# Side-chain edits in a minibinder against a RimI-like enzyme

The target is the ribosomal protein S18 acetylase RimI-like enzyme from Eubacteriales.

Target sequence: MEYRRATIHDVGQLAGIRVEMRNERENPQNSGTAEFYANTYRYFEQHLANDSFVAWVAVQDEEIIATSGIVFYSIPPVYSNITGSVAYIMNMYTKPTHRNKGIASALLSRLLEETRARNCTKITLNASEMGKPLYEKYGFQEAKNNMEYSLSF

Starting binder sequence: MEPYRVRPEEPYLTDLDPNGRYFLAVVYRVERLPGEGDEEELRRALEESFRRVLAEVLEEDYGLSEDDIEIEEVKVVKVGKNLYIVFVLFRKR

Predicted structure:
Amino acid sequence: MEYRRATIHDVGQLAGIRVEMRNERENPQNSGTAEFYANTYRYFEQHLANDSFVAWVAVQDEEIIATSGIVFYSIPPVYSNITGSVAYIMNMYTKPTHRNKGIASALLSRLLEETRARNCTKITLNASEMGKPLYEKYGFQEAKNNMEYSLSF
Amino acid sequence: MEPYRVRPEEPYLTDLDPNGRYFLAVVYRVERLPGEGDEEELRRALEESFRRVLAEVLEEDYGLSEDDIEIEEVKVVKVGKNLYIVFVLFRKR
């Protein structure tokens, strides 16, 4: 089992695994899956190249079997985040055949090292119920008062 | 004789780069038929079906043949238990 940062040479596999993950969680019945893949490919190609998205992966037999990622961005500072720098953890996925082996924990540790290397002190994510115990173990706390509005055009 | 039935979904063509590259992706549902088949046989079946789809899309959408393009990458990507994407990244000559 190898843990490493993803590069632009991994973009095709990363896009495919993200389709697999979103299909599992959202069950879209194939509607728009090719378009979703193409858009995901473009995202990873651009943002891995400019380091605004960082991915750590677990590799077995040259196959990526687990992924993780961070989006780095800036917002106006607040006193609790004086630099305004934010790391958003996302894209956490382990293929079903490799679950419950500590892989997600190993990937999360690598993502947290990335945030320290950038001196980023605000780290956020949107946890599934299954993922909450892991994140709480690492010191994440549930944030309240988040609101969401979806527009349809 | 074929241990698999591969079924292409509607292809999605877009330019990945406005000045030079095109992206064609096709979703495949795969049915395993009775018999012994392996991953190489499946990959070959997907690639053969994809070549036909690519030729149709090039002709219908651009009036091009495969001789008019330069292929940068072709890949078969598993995206579910019986679900695959085959895609090509190419430029017009």

All structures and effects on binding described here are computed predictions, not laboratory measurements.

## 1. D15→A/F23→N/E73→R

The binder's D15 hydrogen-bonds through its backbone to target R42, F23 lies against target Y37, A38 and Y41, and E73 hydrogen-bonds to Y41. Checked in silico, the variant looks like a downgrade and is dropped. It has no reliable placement on the target. Replacing a phenyl ring with a small polar amide plausibly costs hydrophobic contact, but the edits cannot be separated.

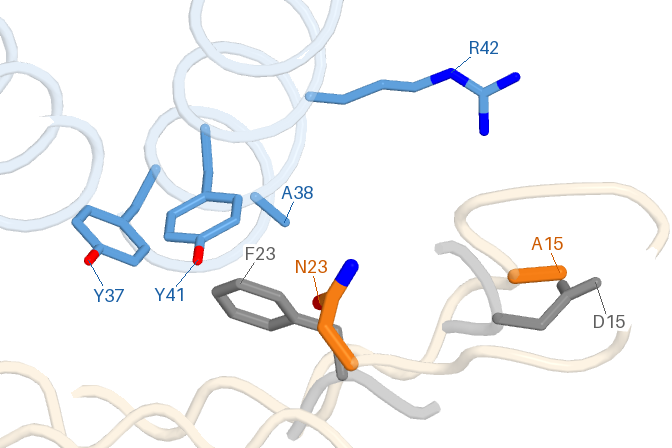
F23→N and D15→A near target Y37, A38, Y41 and R42, with old side chains gray, new ones orange and target residues blue. Each close-up shows one of several predicted models, with close polar atoms joined by dashes; a bond that most other predictions lack is treated as absent in the text.

## 2. Y12→D/D15→E

Binder Y12 covers target A34, E35 and A38, while D15 bonds to target R42. The predicted effect on binding is detrimental, and the starting design stays. The bound arrangement is again uncertain. Aspartate would remove a broad ring and bring negative charge near target E35, making Y12→D a plausible but unproven cause.

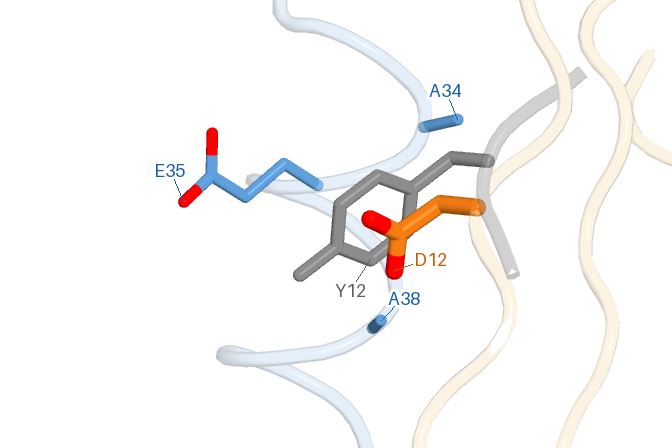
Y12→D beside target A34, E35 and A38.

## 3. E10→D

Binder E10, in the first strand, has no lasting contact with the target. The shorter form is predicted to perform better than the starting design and is carried forward. D10 grazes target G32 and A34, and binder L83 gains contact with target N30. Holding the carboxylate closer to the backbone may let this edge settle against the target.

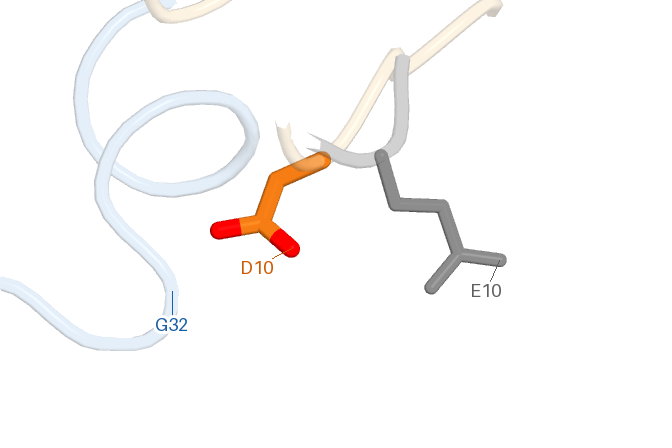
E10→D near target G32.

## 4. R21→W

Binder R21, in a loop, forms a salt bridge with target E45. Predicted binding is diminished by the edit, so arginine stays. Tryptophan finds no stable partner, suggesting that its large neutral ring gives up the charge pairing for nothing in return.

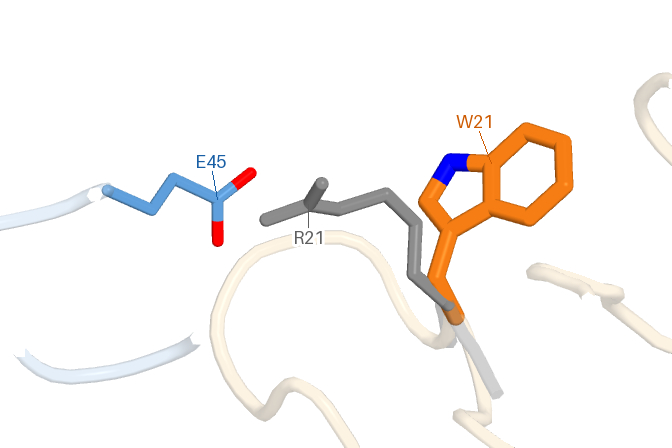
R21→W near target E45.

## 5. D15→R

Binder D15 engages target R42 through its backbone. With the charge reversed, the binder is expected to hold the target more tightly, and the edit is kept. R15 makes the same backbone bond, so the contacts do not explain the gain.

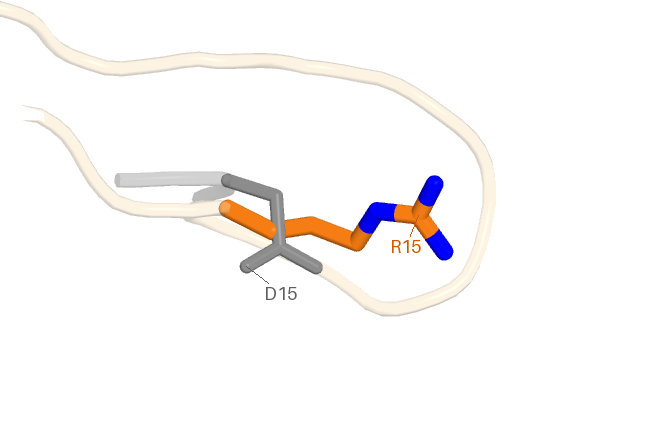
D15→R, with no target residue close enough to be drawn.

## 6. V77→N

Binder V77, in the third strand, rests against target Y37. If tested, the variant should come out behind the best design so far, and it is set aside. N77 hydrogen-bonds to Y37, and binder D10 gains bonds to the backbone of target T33 and A34. These may not repay the lost nonpolar contact and the cost of stripping water from an amide.

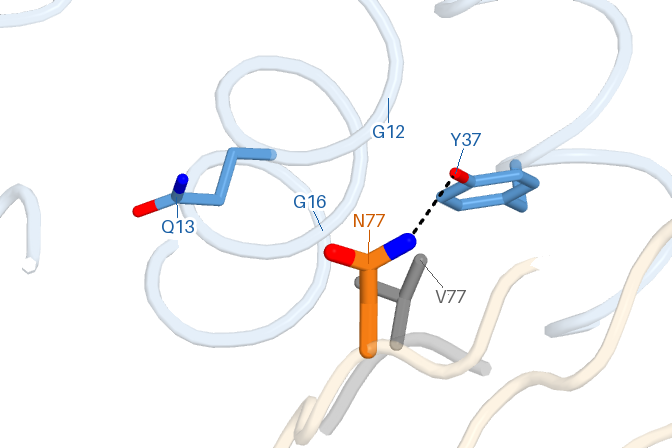
V77→N among target G12, Q13, G16 and Y37.

## 7. I85→V

Binder I85, in the fourth strand, also meets target Y37. In silico, the edit looks like a wash, and isoleucine stays. Valine preserves the contact, so the extra carbon seems dispensable.

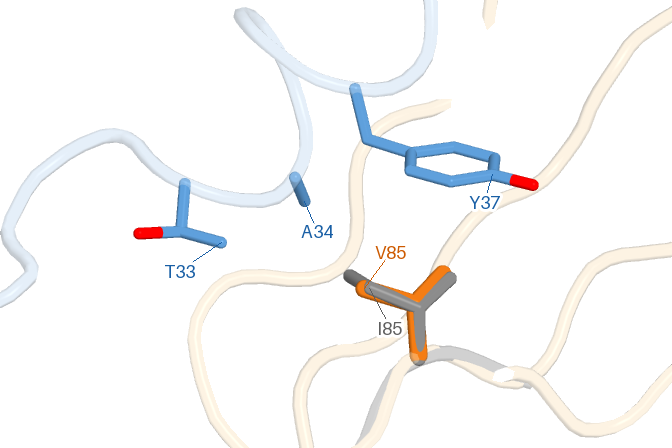
I85→V beside target T33, A34 and Y37.

## 8. R15→E/F23→L/L89→V

Binder R15 makes the backbone bond to target R42, F23 spans target Y37, A38 and Y41, and L89 only brushes Y41. The computed effect is about neutral, and none of the edits is kept.

E15 preserves the backbone bond, which casts more suspicion on Y12→D in variant 2. Binder L23 and V77 lose target Y37, while V89 and E73 engage Y41 and F87 reaches target G12. Gains and losses may cancel.

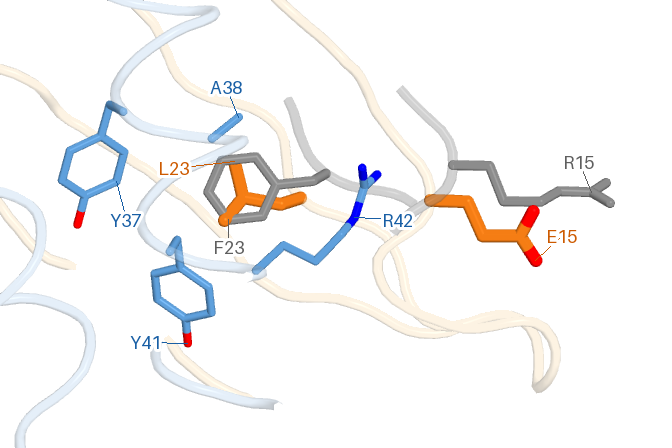
F23→L and R15→E near target Y37, A38, Y41 and R42.

## 9. K78→R/I85→F

Binder K78 skims target G16, and I85 sits against target Y37. This form is predicted to perform far worse than the best design so far and is discarded. No dependable complex emerges. Since position 85 accepts valine and isoleucine, a rigid ring may overcrowd it, though K78→R could also contribute.

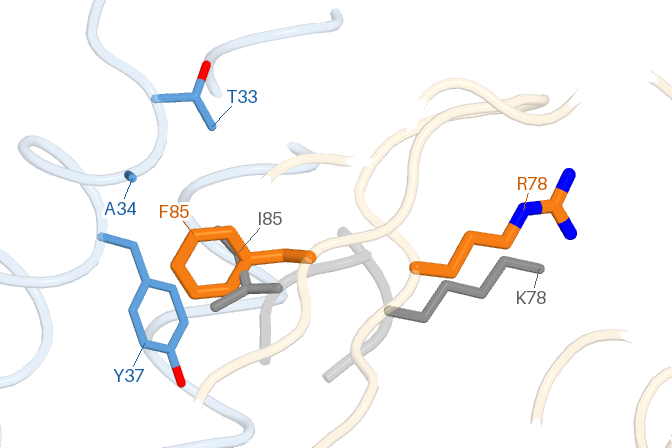
I85→F and K78→R, shown with target T33, A34 and Y37.

## 10. E59→R/K75→D

Neither binder E59, in the helix, nor K75, in the third strand, touches the target consistently. Modelled binding is enhanced by the pair, and both edits are carried forward. The new residues also lack lasting contacts, but binder E73 recovers its hydrogen bond to target Y41, which had lapsed since the start. The benefit is presumably indirect and cannot be assigned to either edit.

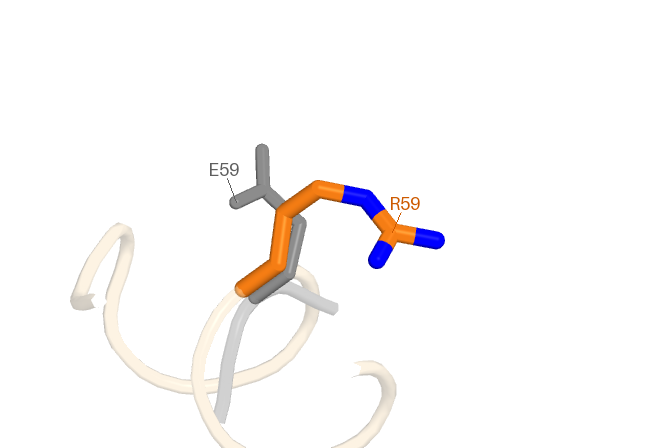
E59→R, with no target residue near enough to appear.

## 11. F23→I/R29→N

Binder F23 contacts target Y37, A38 and Y41, while R29 lightly touches target Q29 and N30. With both edits, the binder is expected to bind about as before, so neither is retained. I23 keeps A38 and Y41 but misses Y37, N29 still brushes N30, and binder E73 loses its bond. As with leucine, a smaller hydrophobic residue appears adequate at position 23.

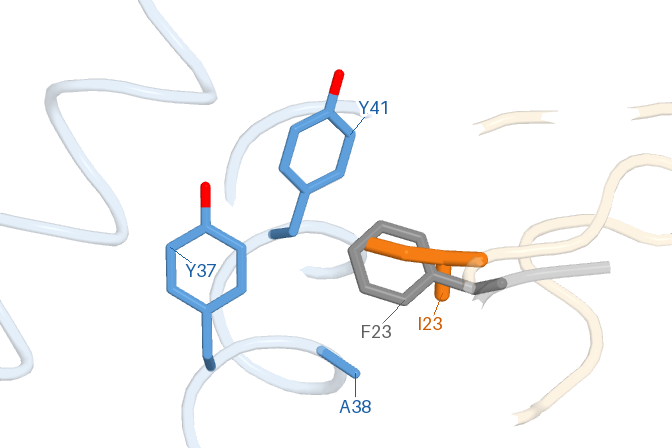
F23→I facing target Y37, A38 and Y41.

## 12. I85→V

This edit returns in the updated binder, where I85 still contacts target Y37. If tested, it should come out roughly level with the best design so far, which is unchanged. Valine again keeps the contact, suggesting that either branched side chain fits.

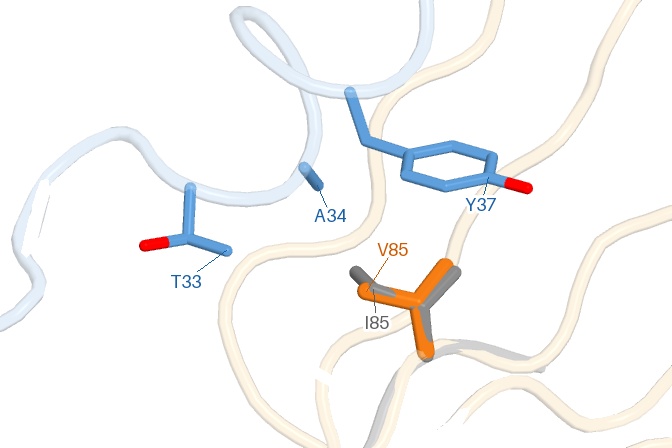
I85→V next to target T33, A34 and Y37.

## 13. L16→D/V79→H

Binder L16 nestles against target Y41 and R42 and bonds to R42 through its backbone, while V79 covers target G16 and V19. Checked in silico, the pair looks like a major downgrade and is dropped.

H79 keeps valine's partners, but D16 loses leucine's and sits near the like charge of target E45. Binder V77 gains target G12, whereas R15, A25 and L83 lose their contacts with target R42, A34 and N30, respectively. Repulsion and lost packing at position 16 are likely causes, although histidine may share responsibility.

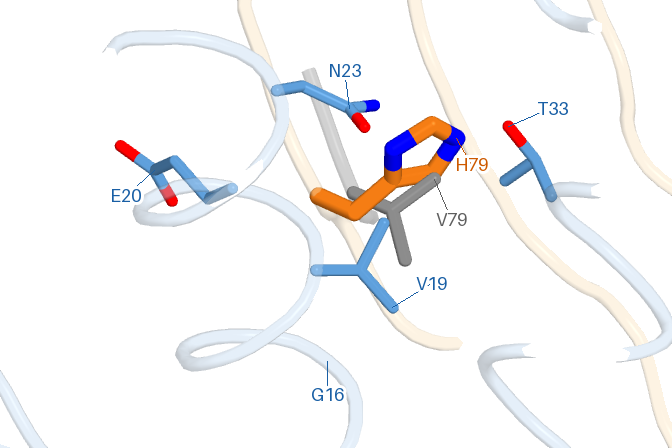
V79→H among target G16, V19, E20, N23 and T33.

## 14. R29→K/F87→L

Binder R29 grazes target Q29 and N30, and F87 lies against target Y37 and Y41. The predicted effect is unfavorable, and both original residues stay. K29 has no consistent partner, L87 keeps only Y37, and binder E73 and L83 lose their contacts with target Y41 and N30. Several small losses may add up, with neither edit singled out.

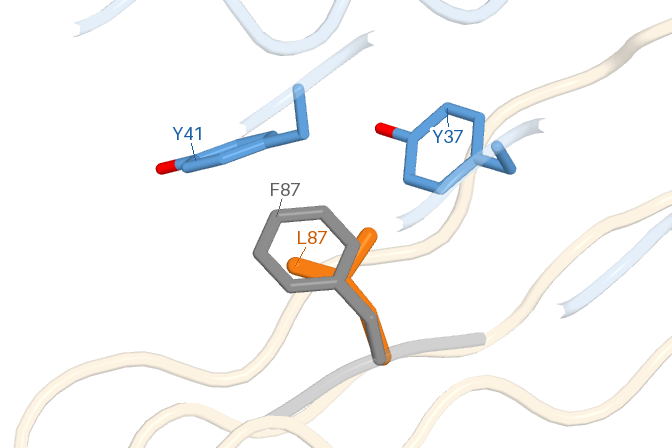
F87→L beside target Y37 and Y41.

## 15. P11→T/K78→Y/L89→V

Binder P11 has no lasting target contact, K78 skims target G16, and L89 brushes target Y41. This form is predicted to outperform the best design so far, and all three edits are kept.

T11 grazes target A34, Y78 lightly touches target G16, E20 and K95, and V89 settles against Y41. Binder F87 gains target G12, while A25 loses A34. Threonine and valine both suit strands and may improve the fit, but no edit is isolated, and L89→V also appeared in the neutral variant 8.

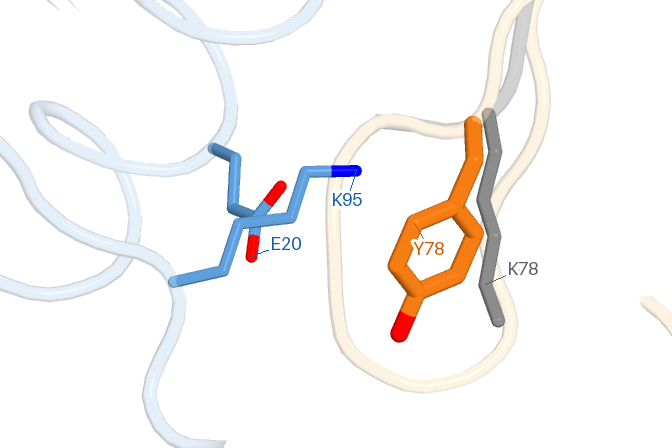
K78→Y near target E20 and K95.

## 16. F87→S

Binder F87 now contacts target G12, Y37 and Y41. Predicted binding is essentially unaffected by the edit, and phenylalanine stays. S87 touches and hydrogen-bonds to Y37, binder T14 bonds to target R42, and binder A25 reaches Y37, while E73 loses its bond. The new contacts may offset the missing ring, so size alone does not explain variant 14.

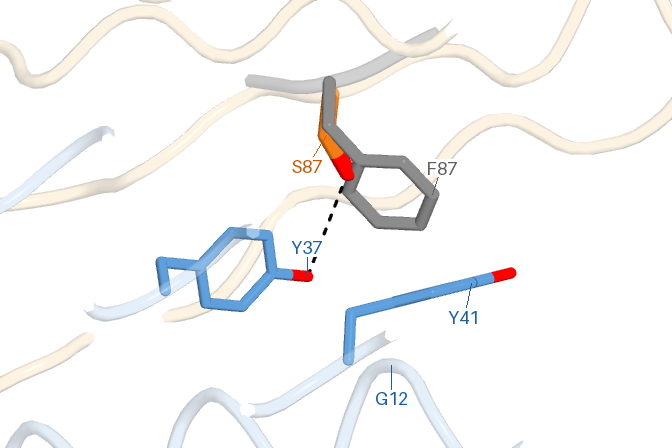
F87→S with target G12, Y37 and Y41.

## 17. V79→Y

Binder V79 sits against G16 and V19 on a target helix. With tyrosine there, the binder is expected to bind more loosely, and the edit is not kept. Y79 contacts target V19, E20 and T33 but leaves G16. The ring may be too large for the shallow spot over glycine.

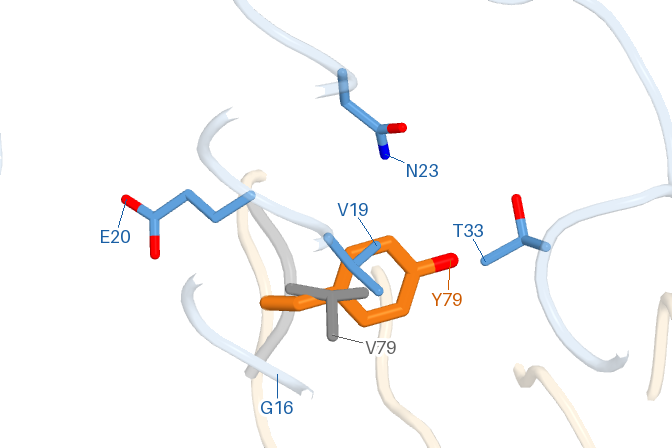
V79→Y among target G16, V19, E20, N23 and T33.

## What the target wants from a binder

The best design overall is variant 15, carrying E10→D/P11→T/D15→R/E59→R/K75→D/K78→Y/L89→V. It is predicted to bind far better than the start, with a confidently modelled interface.

Final binder sequence: MEPYRVRPEDTYLTRLDPNGRYFLAVVYRVERLPGEGDEEELRRALEESFRRVLAEVLREDYGLSEDDIEIEEVDVVYVGKNLYIVFVVFRKR

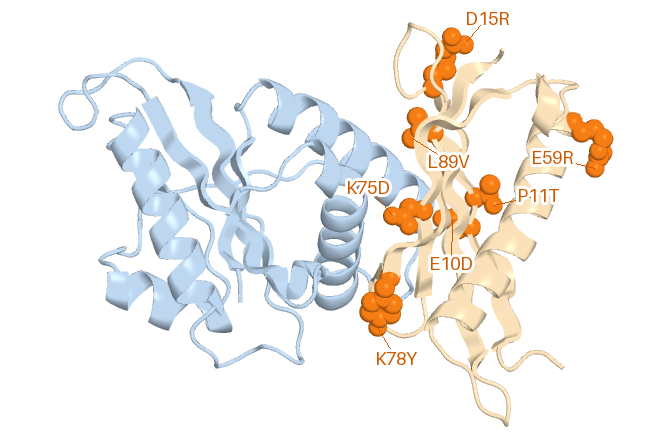
The final complex, with the target pale blue, the binder pale orange and side chains that differ from the start as orange spheres.

The predictions favor a largely hydrophobic sheet laid across the target's helices. Binder Y12 and V27 cover the stretch around target A34, while L16, F23, I85, F87 and V89 surround target Y37 and Y41. Valine is preferred to asparagine at binder position 77 and to tyrosine at 79, which faces target G16 and V19. Position 85 takes isoleucine or valine, 23 appears to accept smaller hydrophobic residues, and 87 tolerates serine.

Around this core, the predictions favor binder R21 paired with target E45, and a short acid at position 10, which in the final design bonds to the backbone of target T33 and A34. Binder E73 bonds to target Y41, though losing that bond is sometimes tolerated. Arginine is preferred to aspartate at binder position 15, although the bond to target R42 comes from the backbone.

The predictions argue against giving up the salt bridge or placing a bulky ring at binder position 79. On the weaker evidence of combined edits, they also discourage a ring at 85, a small polar residue at 23, and acids at 12 and 16, near target E35 and E45.